# Side-chain edits to a nanobody against YhjQ

The target is the cysteine-rich protein YhjQ. Its site is a helical surface where a hydrophobic patch lies among glutamates, lysines and glutamines.

Target sequence: MAHEQHQQLLKTLHECMEACNHCFDACLEEEDVKMMAECIRLDRECADMCAYLEQAITRNSPFVKELAGVCAAICEACGNECQKHNHVHCQKCAEACFECAMACKAAA

Starting nanobody (VHH): QLQLVESGGGLVQAGGSMRLSCAASGTVFPFPVGWHRQAPGKQRELVAKITYEYPYYDDSVKGRFTISRDNTKNTVYLQMNSLKVEDTAVYYCAARLSRHSDTTYWGQGTQVTVSS

Predicted complex (target, then binder):
Amino acid sequence: MAHEQHQQLLKTLHECMEACNHCFDACLEEEDVKMMAECIRLDRECADMCAYLEQAITRNSPFVKELAGVCAAICEACGNECQKHNHVHCQKCAEACFECAMACKAAA
Amino acid sequence: QLQLVESGGGLVQAGGSMRLSCAASGTVFPFPVGWHRQAPGKQRELVAKITYEYPYYDDSVKGRFTISRDNTKNTVYLQMNSLKVEDTAVYYCAARLSRHSDTTYWGQGTQVTVSS
């Protein structure tokens, strides 16, 4: 990847991981946690995948393209679920997930 | 400072179609831009929005409404098909320009009236 593009992708992945972890924690504080269950599950999946891909990129893994494809799919699923909920943390998480999905598609 | 101007509203027969346009005074891609509506005596509710290429639709309009954007014109569209009397409302365009800001920009609204 171009040096500048590599740095931008890493920043996007990190911000997505942070947004998903924040949303995960905030969802657990909502009155109806059961309604938030799928958002919570996907936040966990997305944050973990973003963190893993960041590590893979920085060690020049030969599997970055394949991992980016999986990351894009997970980020899309998380973004689509989170945007259904009116909470600010869900909306901001969905936006970060969509930005990350687009960046991952470019790397795949 | 961002200004949003809606157009395309009016009177339409039930079962008909209408396209709303929201012209922005500046660049809004890739941030969320969407449509809300407010019927008399009701709260304003989100109808549809688009972030990057990812649309969202309220369940009441899925399959009937389509949101799209033309980034060269800084314009977001709402194509409304199979209109129902229940779709009668003032439709507002709304946008945010950063996920790090809570500021929402609103248009003045355009009336959509669906007659039976």
């Amino acid at each position: 990847m171009a040096h500048e593009q590599h740095q931008q992708l890493l920043k996007t992945l990190h911000e997505c991981m942070e947004a998903c972890n924040h949303c995960f924690d905030a969802c657990l504080e909502e009155e109806d946690v059961k309604m938030m269950a799928e958002c919570i599950r996907l936040d966990r999946e997305c944050a973990d995948m973003c963190a893993y891909l960041e590590q893979a990129i920085t060690r020049n893994s030969p599997f970055v393209k394949e991992l980016a494809g999986v990351c894009a799919a997970i980020c899309e699923a998380c973004g689509n679920e989170c945007q259904k909920h009116n909470h600010v943390h869900c909306q901001k998480c969905a936006e970060a997930c969509f930005e990350c999905a687009m960046a991952c598609k470019a790397a795949a | 400072q961002l200004q949003l101007v809606e157009s395309g509203g009016g009177l339409v027969q039930a079962g008909g179609s209408m396209r709303l346009s929201c012209a922005a005074s500046g660049t809004v891609f890739p941030f969320p831009v969407g449509w809300h509506r407010q019927a008399p005596g009701k709260q304003r509710e989100l109808v549809a929005k688009i972030t990057y290429e990812y649309p969202y639709y309220d369940d009441s309009v899925k399959g009937r409404f389509t949101i799209s954007r033309d980034n060269t014109k800084n314009t977001v569209y709402l194509q409304m098909n199979s209109l129902k009397v229940e779709d009668t409302a003032v439709y507002y365009c709304a946008a945010r320009l950063s996920r790090h800001s809570d500021t929402t920009y609103w248009g003045q609204g355009t009336q959509v009236t669906v007659s039976s």

Residues are numbered sequentially along each chain, not by an antibody scheme. At the start, the binder's CDR2 loop covers target Phe98 and Met102, CDR1 touches target Glu95, and CDR3 pairs with charges on target Glu15, Lys92, Glu95 and Glu99. All structures and outcomes here are computed predictions, and none comes from an assay.

## 1. Arg99 to Leu

Changing binder Arg99 to Leu is predicted to destabilize the complex. The CDR3 arginine forms salt bridges with target Glu15 and Glu99 and rests against Glu95 and Ala96. Leucine cannot pair with either charge, which may be why this design has no reliable pose.

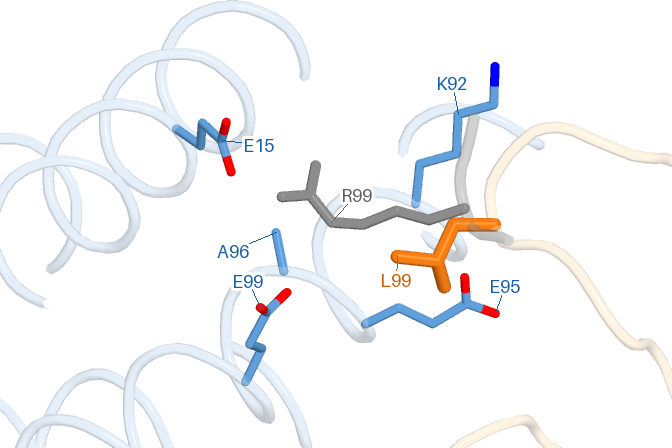
Arg99 to Leu, with the old side chain in gray, the new one in orange, and target Glu15, Lys92, Glu95, Ala96 and Glu99 in blue. Dashes in these pictures mark polar contacts in a single prediction; the description keeps to bonds found in a majority of the models.

## 2. Glu53 to Arg and Arg99 to Pro

With Glu53 to Arg and Arg99 to Pro, the design ranks far lower and its placement is uncertain. Proline removes the arginine's salt bridges and constrains the backbone, while the other edit reverses a charge beside target Met102. Their effects cannot be separated.

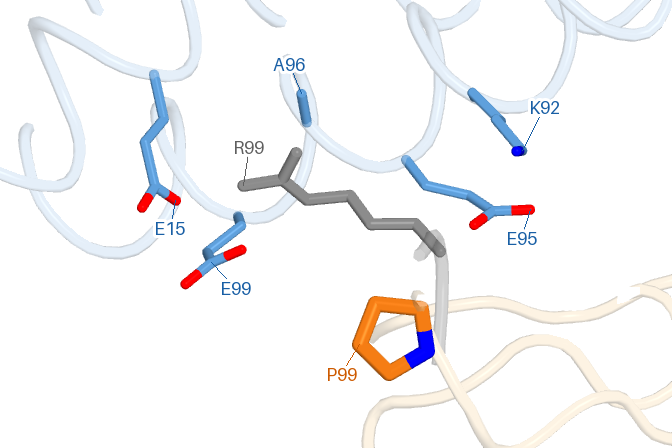
Arg99 to Pro, overlaid on the earlier pose near target Glu15, Glu95 and Glu99.

## 3. Tyr52 to Gln

The Tyr52 to Gln design is predicted to bind worse. The CDR2 tyrosine lies against target Phe98, Glu99 and Met102, whereas glutamine yields no dependable pose. A flexible, polar side chain probably covers this largely hydrophobic patch less well than a ring.

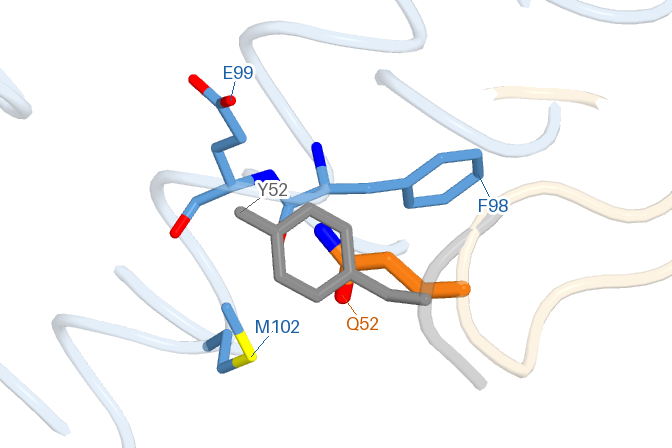
Tyr52 to Gln beside target Phe98, Glu99 and Met102.

## 4. Tyr56 to Phe

Editing Tyr56 to Phe leaves the ranking about the same. Both rings sit against target Gln83 and Lys84, suggesting that the hydroxyl adds little at this CDR2 position. The edit is not kept.

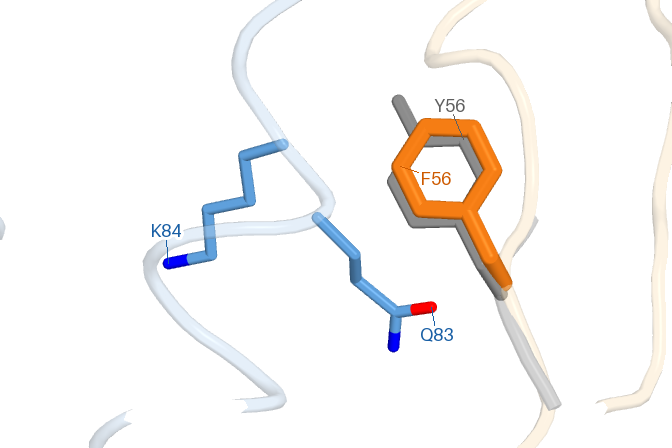
Tyr56 to Phe beside target Gln83 and Lys84.

## 5. Tyr54 to Leu

Tyr54 to Leu is predicted to destabilize the complex greatly. This CDR2 tyrosine hydrogen-bonds to target Glu76 and Lys105 while nestling against Glu76, Phe98 and Met102. The leucine design has no clear pose, so hydrophobicity alone seems a poor substitute for a ring with a polar tip.

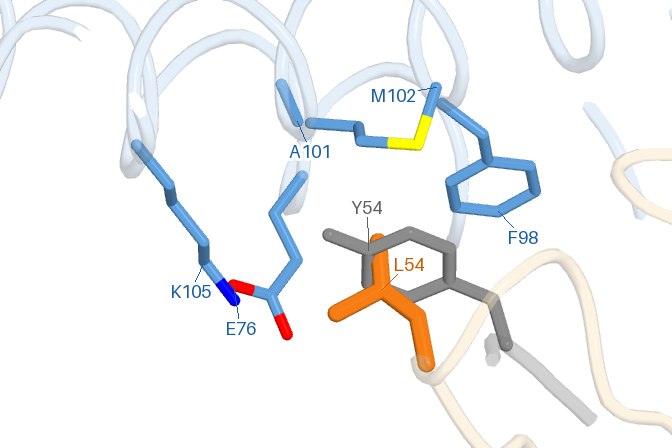
Tyr54 to Leu among target Glu76, Phe98, Met102 and Lys105.

## 6. Tyr54 to Leu and Asp102 to Ser

A design combining Tyr54 to Leu with Asp102 to Ser ranks far lower. The second edit removes the CDR3 charge that pairs with target Lys92, and the pose is again unresolved. Because the leucine is very costly alone, this says little about the serine.

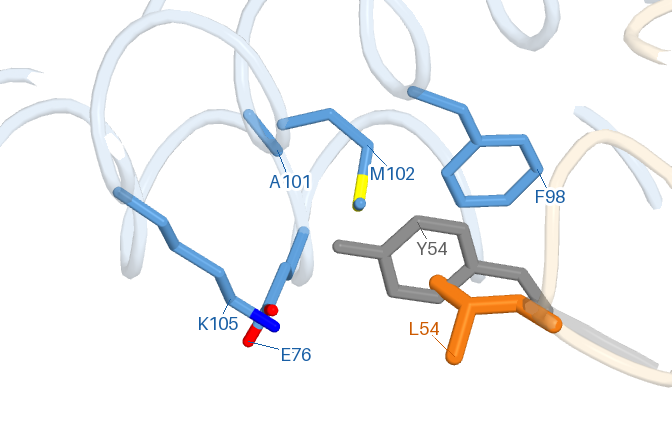
Tyr54 to Leu, overlaid on the earlier pose near target Glu76, Phe98, Met102 and Lys105.

## 7. Lys49 to Thr and Tyr56 to His

Together, Lys49 to Thr and Tyr56 to His make predicted binding much worse. In CDR2, the lysine hydrogen-bonds to target Gln91 and the tyrosine touches Gln83 and Lys84. Threonine may be too short and histidine too polar to replace them, but the pose is uncertain and neither edit is tested alone.

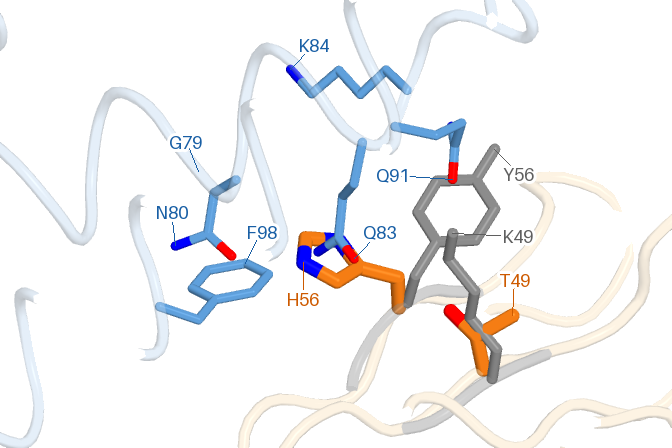
Lys49 to Thr and Tyr56 to His, overlaid on the earlier pose near target Gln83, Lys84 and Gln91.

## 8. Tyr52 to Arg and Tyr56 to Asp

The design with Tyr52 to Arg and Tyr56 to Asp ranks far lower, leaving the start as the best design so far. Charges replace one ring on target Phe98, Glu99 and Met102 and another on Gln83 and Lys84. No settled pose emerges, plausibly because that aromatic packing is lost.

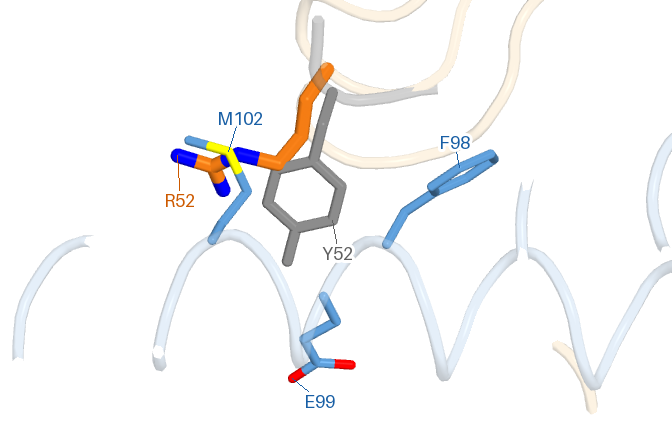
Tyr52 to Arg, overlaid on the earlier pose near target Phe98, Glu99 and Met102.

## 9. Pro32 to Glu

Pro32 to Glu is predicted to stabilize the complex greatly and is carried forward. The CDR1 proline touches target Glu95, and glutamate puts a like charge near that residue. Binder Phe31 now meets Glu95, binder Arg96 comes near the similarly charged target Lys92, and binder Tyr56 leaves target Lys84. These contacts do not explain the gain, although removing proline may let the loop settle differently.

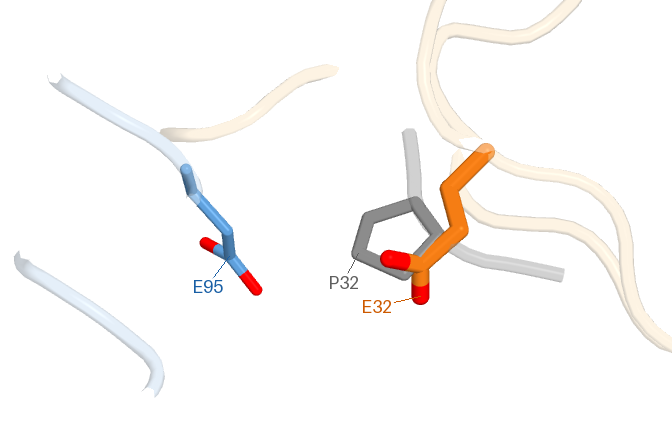
Pro32 to Glu beside target Glu95.

## 10. Tyr52 to Phe

With Tyr52 to Phe, predicted binding is essentially unchanged, and tyrosine stays. Phenylalanine keeps the packing against target Phe98, Glu99 and Met102 but lacks the hydrogen bond to Glu99 seen in the best design so far. The ring appears to matter more than the hydroxyl.

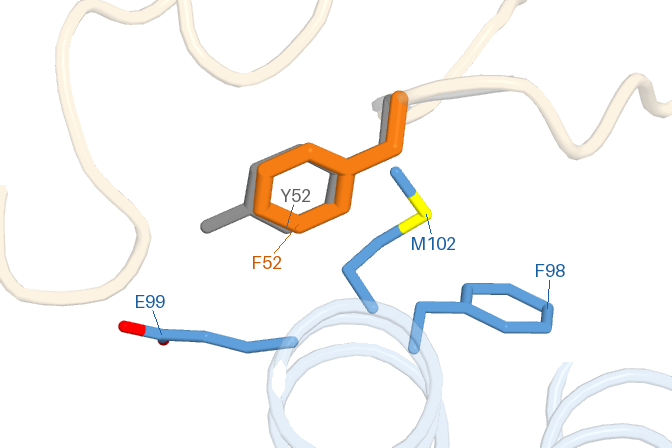
Tyr52 to Phe beside target Phe98, Glu99 and Met102.

## 11. Glu53 to Tyr

The Glu53 to Tyr design is predicted to bind far worse and cannot be placed reliably. In the best design so far, this CDR2 glutamate touches target Met102 and forms a salt bridge with Lys105, despite lying near Glu76. Losing that bridge, adding bulk, or both may be responsible.

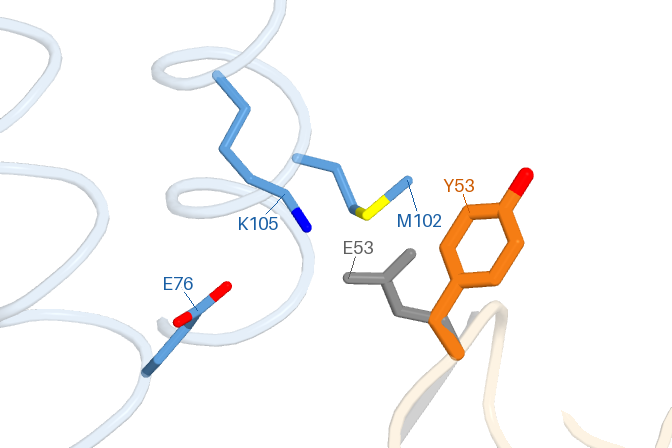
Glu53 to Tyr, overlaid on the earlier pose near target Glu76, Met102 and Lys105.

## 12. Thr51 to Ile

Thr51 to Ile ranks higher and joins Glu32 in the best design so far. Both side chains contact target Phe98 from CDR2, but the larger, nonpolar isoleucine probably suits that ring better. The gain comes even though the backbone of binder Pro55 loses its hydrogen bond to target Gln83.

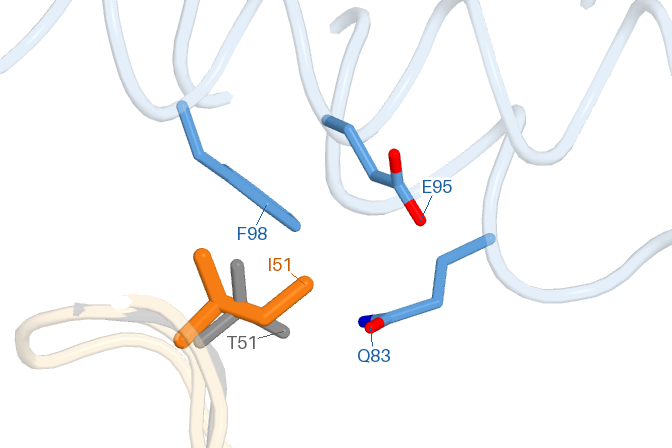
Thr51 to Ile among target Gln83, Glu95 and Phe98.

## 13. Phe31 to Lys

Changing Phe31 to Lys is predicted to destabilize the complex. Lysine still touches target Glu95 but forms no salt bridge. Binder Ile51 and Tyr52 gain packing, and binder Glu32 and Glu53 move clear of like charges, yet Glu53 loses its bridge to target Lys105. That loss, or the missing CDR1 ring, may outweigh the gains.

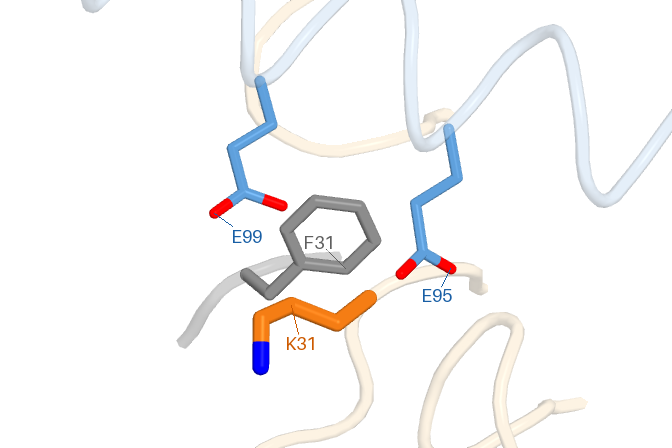
Phe31 to Lys beside target Glu95 and Glu99.

## 14. Ser101 to Asp

Ser101 to Asp ranks about level with the best design so far and is not retained. Neither residue makes lasting contact with the target from this CDR3 position. Neighboring binder Asp102 picks up a salt bridge with target Lys92, without evident benefit.

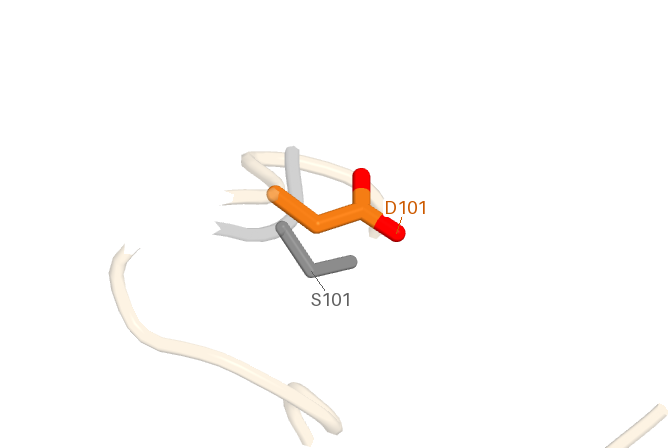
Ser101 to Asp, with no target residue near enough to draw.

## 15. Tyr52 to Trp and Arg96 to Asn

Pairing Tyr52 to Trp with Arg96 to Asn is predicted to destabilize the complex severely. Tryptophan stays on target Phe98 and Met102 but loses contact with Glu99. In CDR3, asparagine gives up the arginine's salt bridge with target Glu95, along with its unfavorable closeness to Lys92. Either edit could account for the drop.

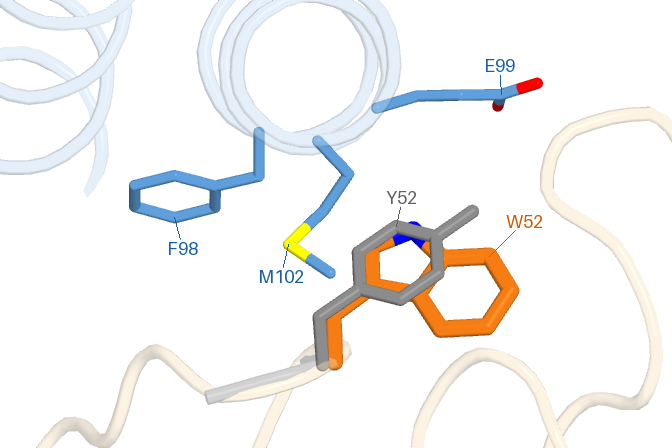
Tyr52 to Trp beside target Phe98, Glu99 and Met102.

## 16. Phe29 to Asp

Phe29 to Asp makes little difference to the ranking and is not kept. Neither side chain consistently reaches the target, which probably explains why this CDR1 position tolerates such different chemistry.

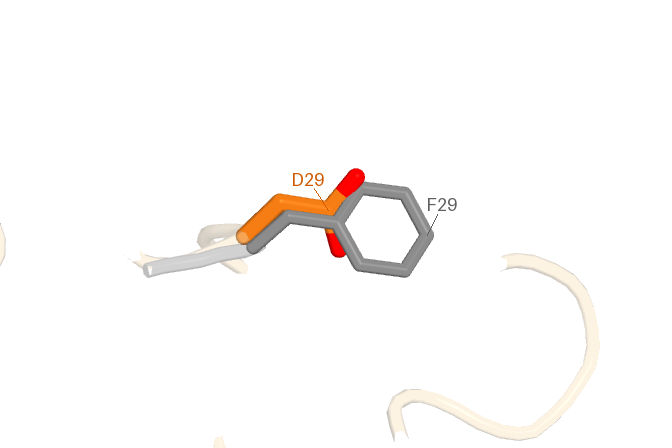
Phe29 to Asp, with no target residue close enough to show.

## 17. Phe31 to Pro

With Phe31 to Pro, the nanobody is predicted to bind far worse. Proline still touches target Glu95, and binder Ile51 and Tyr56 gain packing. However, binder Lys49 shifts its hydrogen bond from target Gln91 to the Gln83 backbone, and binder Tyr52 loses its bond to target Glu99. As with lysine, removing the aromatic ring seems to disturb the wider interface.

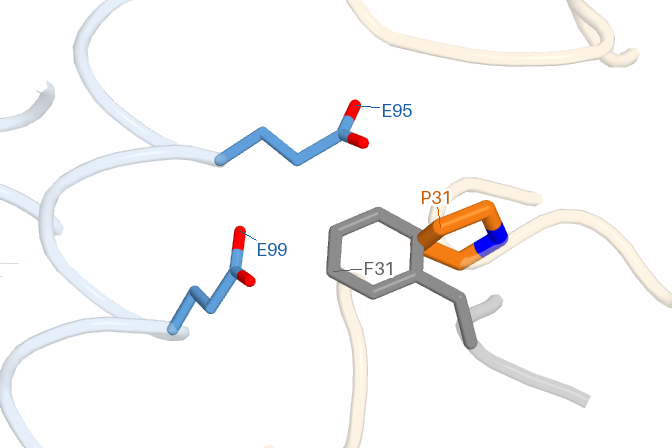
Phe31 to Pro beside target Glu95 and Glu99.

## 18. Pro30 to Leu and Glu32 to Met

The design with Pro30 to Leu and Glu32 to Met is predicted to bind better, and both edits are kept. Methionine replaces a like charge near target Glu95 with neutral packing, while position 30 makes no persistent contact before or after. Binder His100 gains a hydrogen bond to target Glu15, and binder Asp102 a salt bridge with target Lys92. Relief of repulsion is plausible, but removing the proline may also contribute.

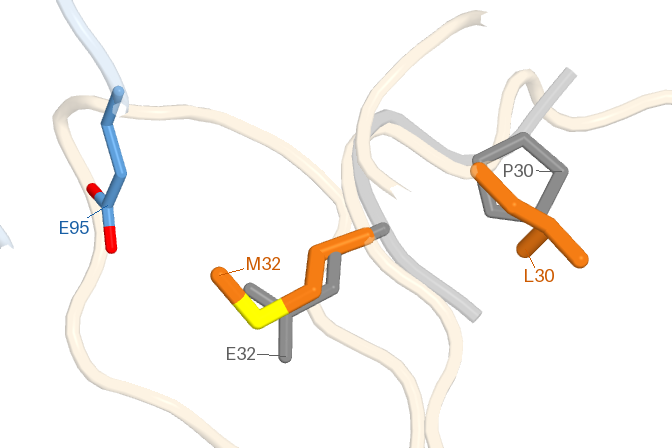
Pro30 to Leu and Glu32 to Met, shown with target Glu95.

## The best design and what the target favors

The best design overall carries Pro30 to Leu, Pro32 to Met and Thr51 to Ile. It ranks far higher than the start, and its interface is predicted with confidence.

Final sequence: QLQLVESGGGLVQAGGSMRLSCAASGTVFLFMVGWHRQAPGKQRELVAKIIYEYPYYDDSVKGRFTISRDNTKNTVYLQMNSLKVEDTAVYYCAARLSRHSDTTYWGQGTQVTVSS

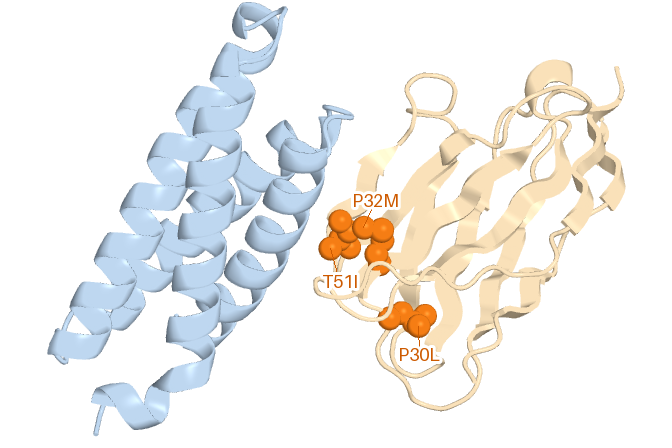
The whole final complex, with the target in pale blue, the binder in pale orange and side chains that differ from the start as orange spheres.

The predictions favor a binder that covers target Phe98 and Met102 with CDR2: nonpolar isoleucine at 51, tyrosine or phenylalanine at 52, and tyrosine at 54, which also bonds to target Glu76 and Lys105. Either tyrosine or phenylalanine serves at 56, against target Gln83. Beside target Glu95, they favor phenylalanine at 31 and a replacement for proline at 32, with methionine ranking best when paired with leucine at 30.

Around this core, the favored designs match the target's charges. Binder Arg99 pairs with target Glu15 and Glu99, and binder Glu53 with target Lys105. Binder Lys49, Arg96 and Asp102 also have polar partners, though no single edit isolates their value. Positions 29 and 101 accept aspartate without gain. The predictions argue against removing the charges at 53 and 99, or trading the rings at 31, 52 and 54 for nonaromatic side chains.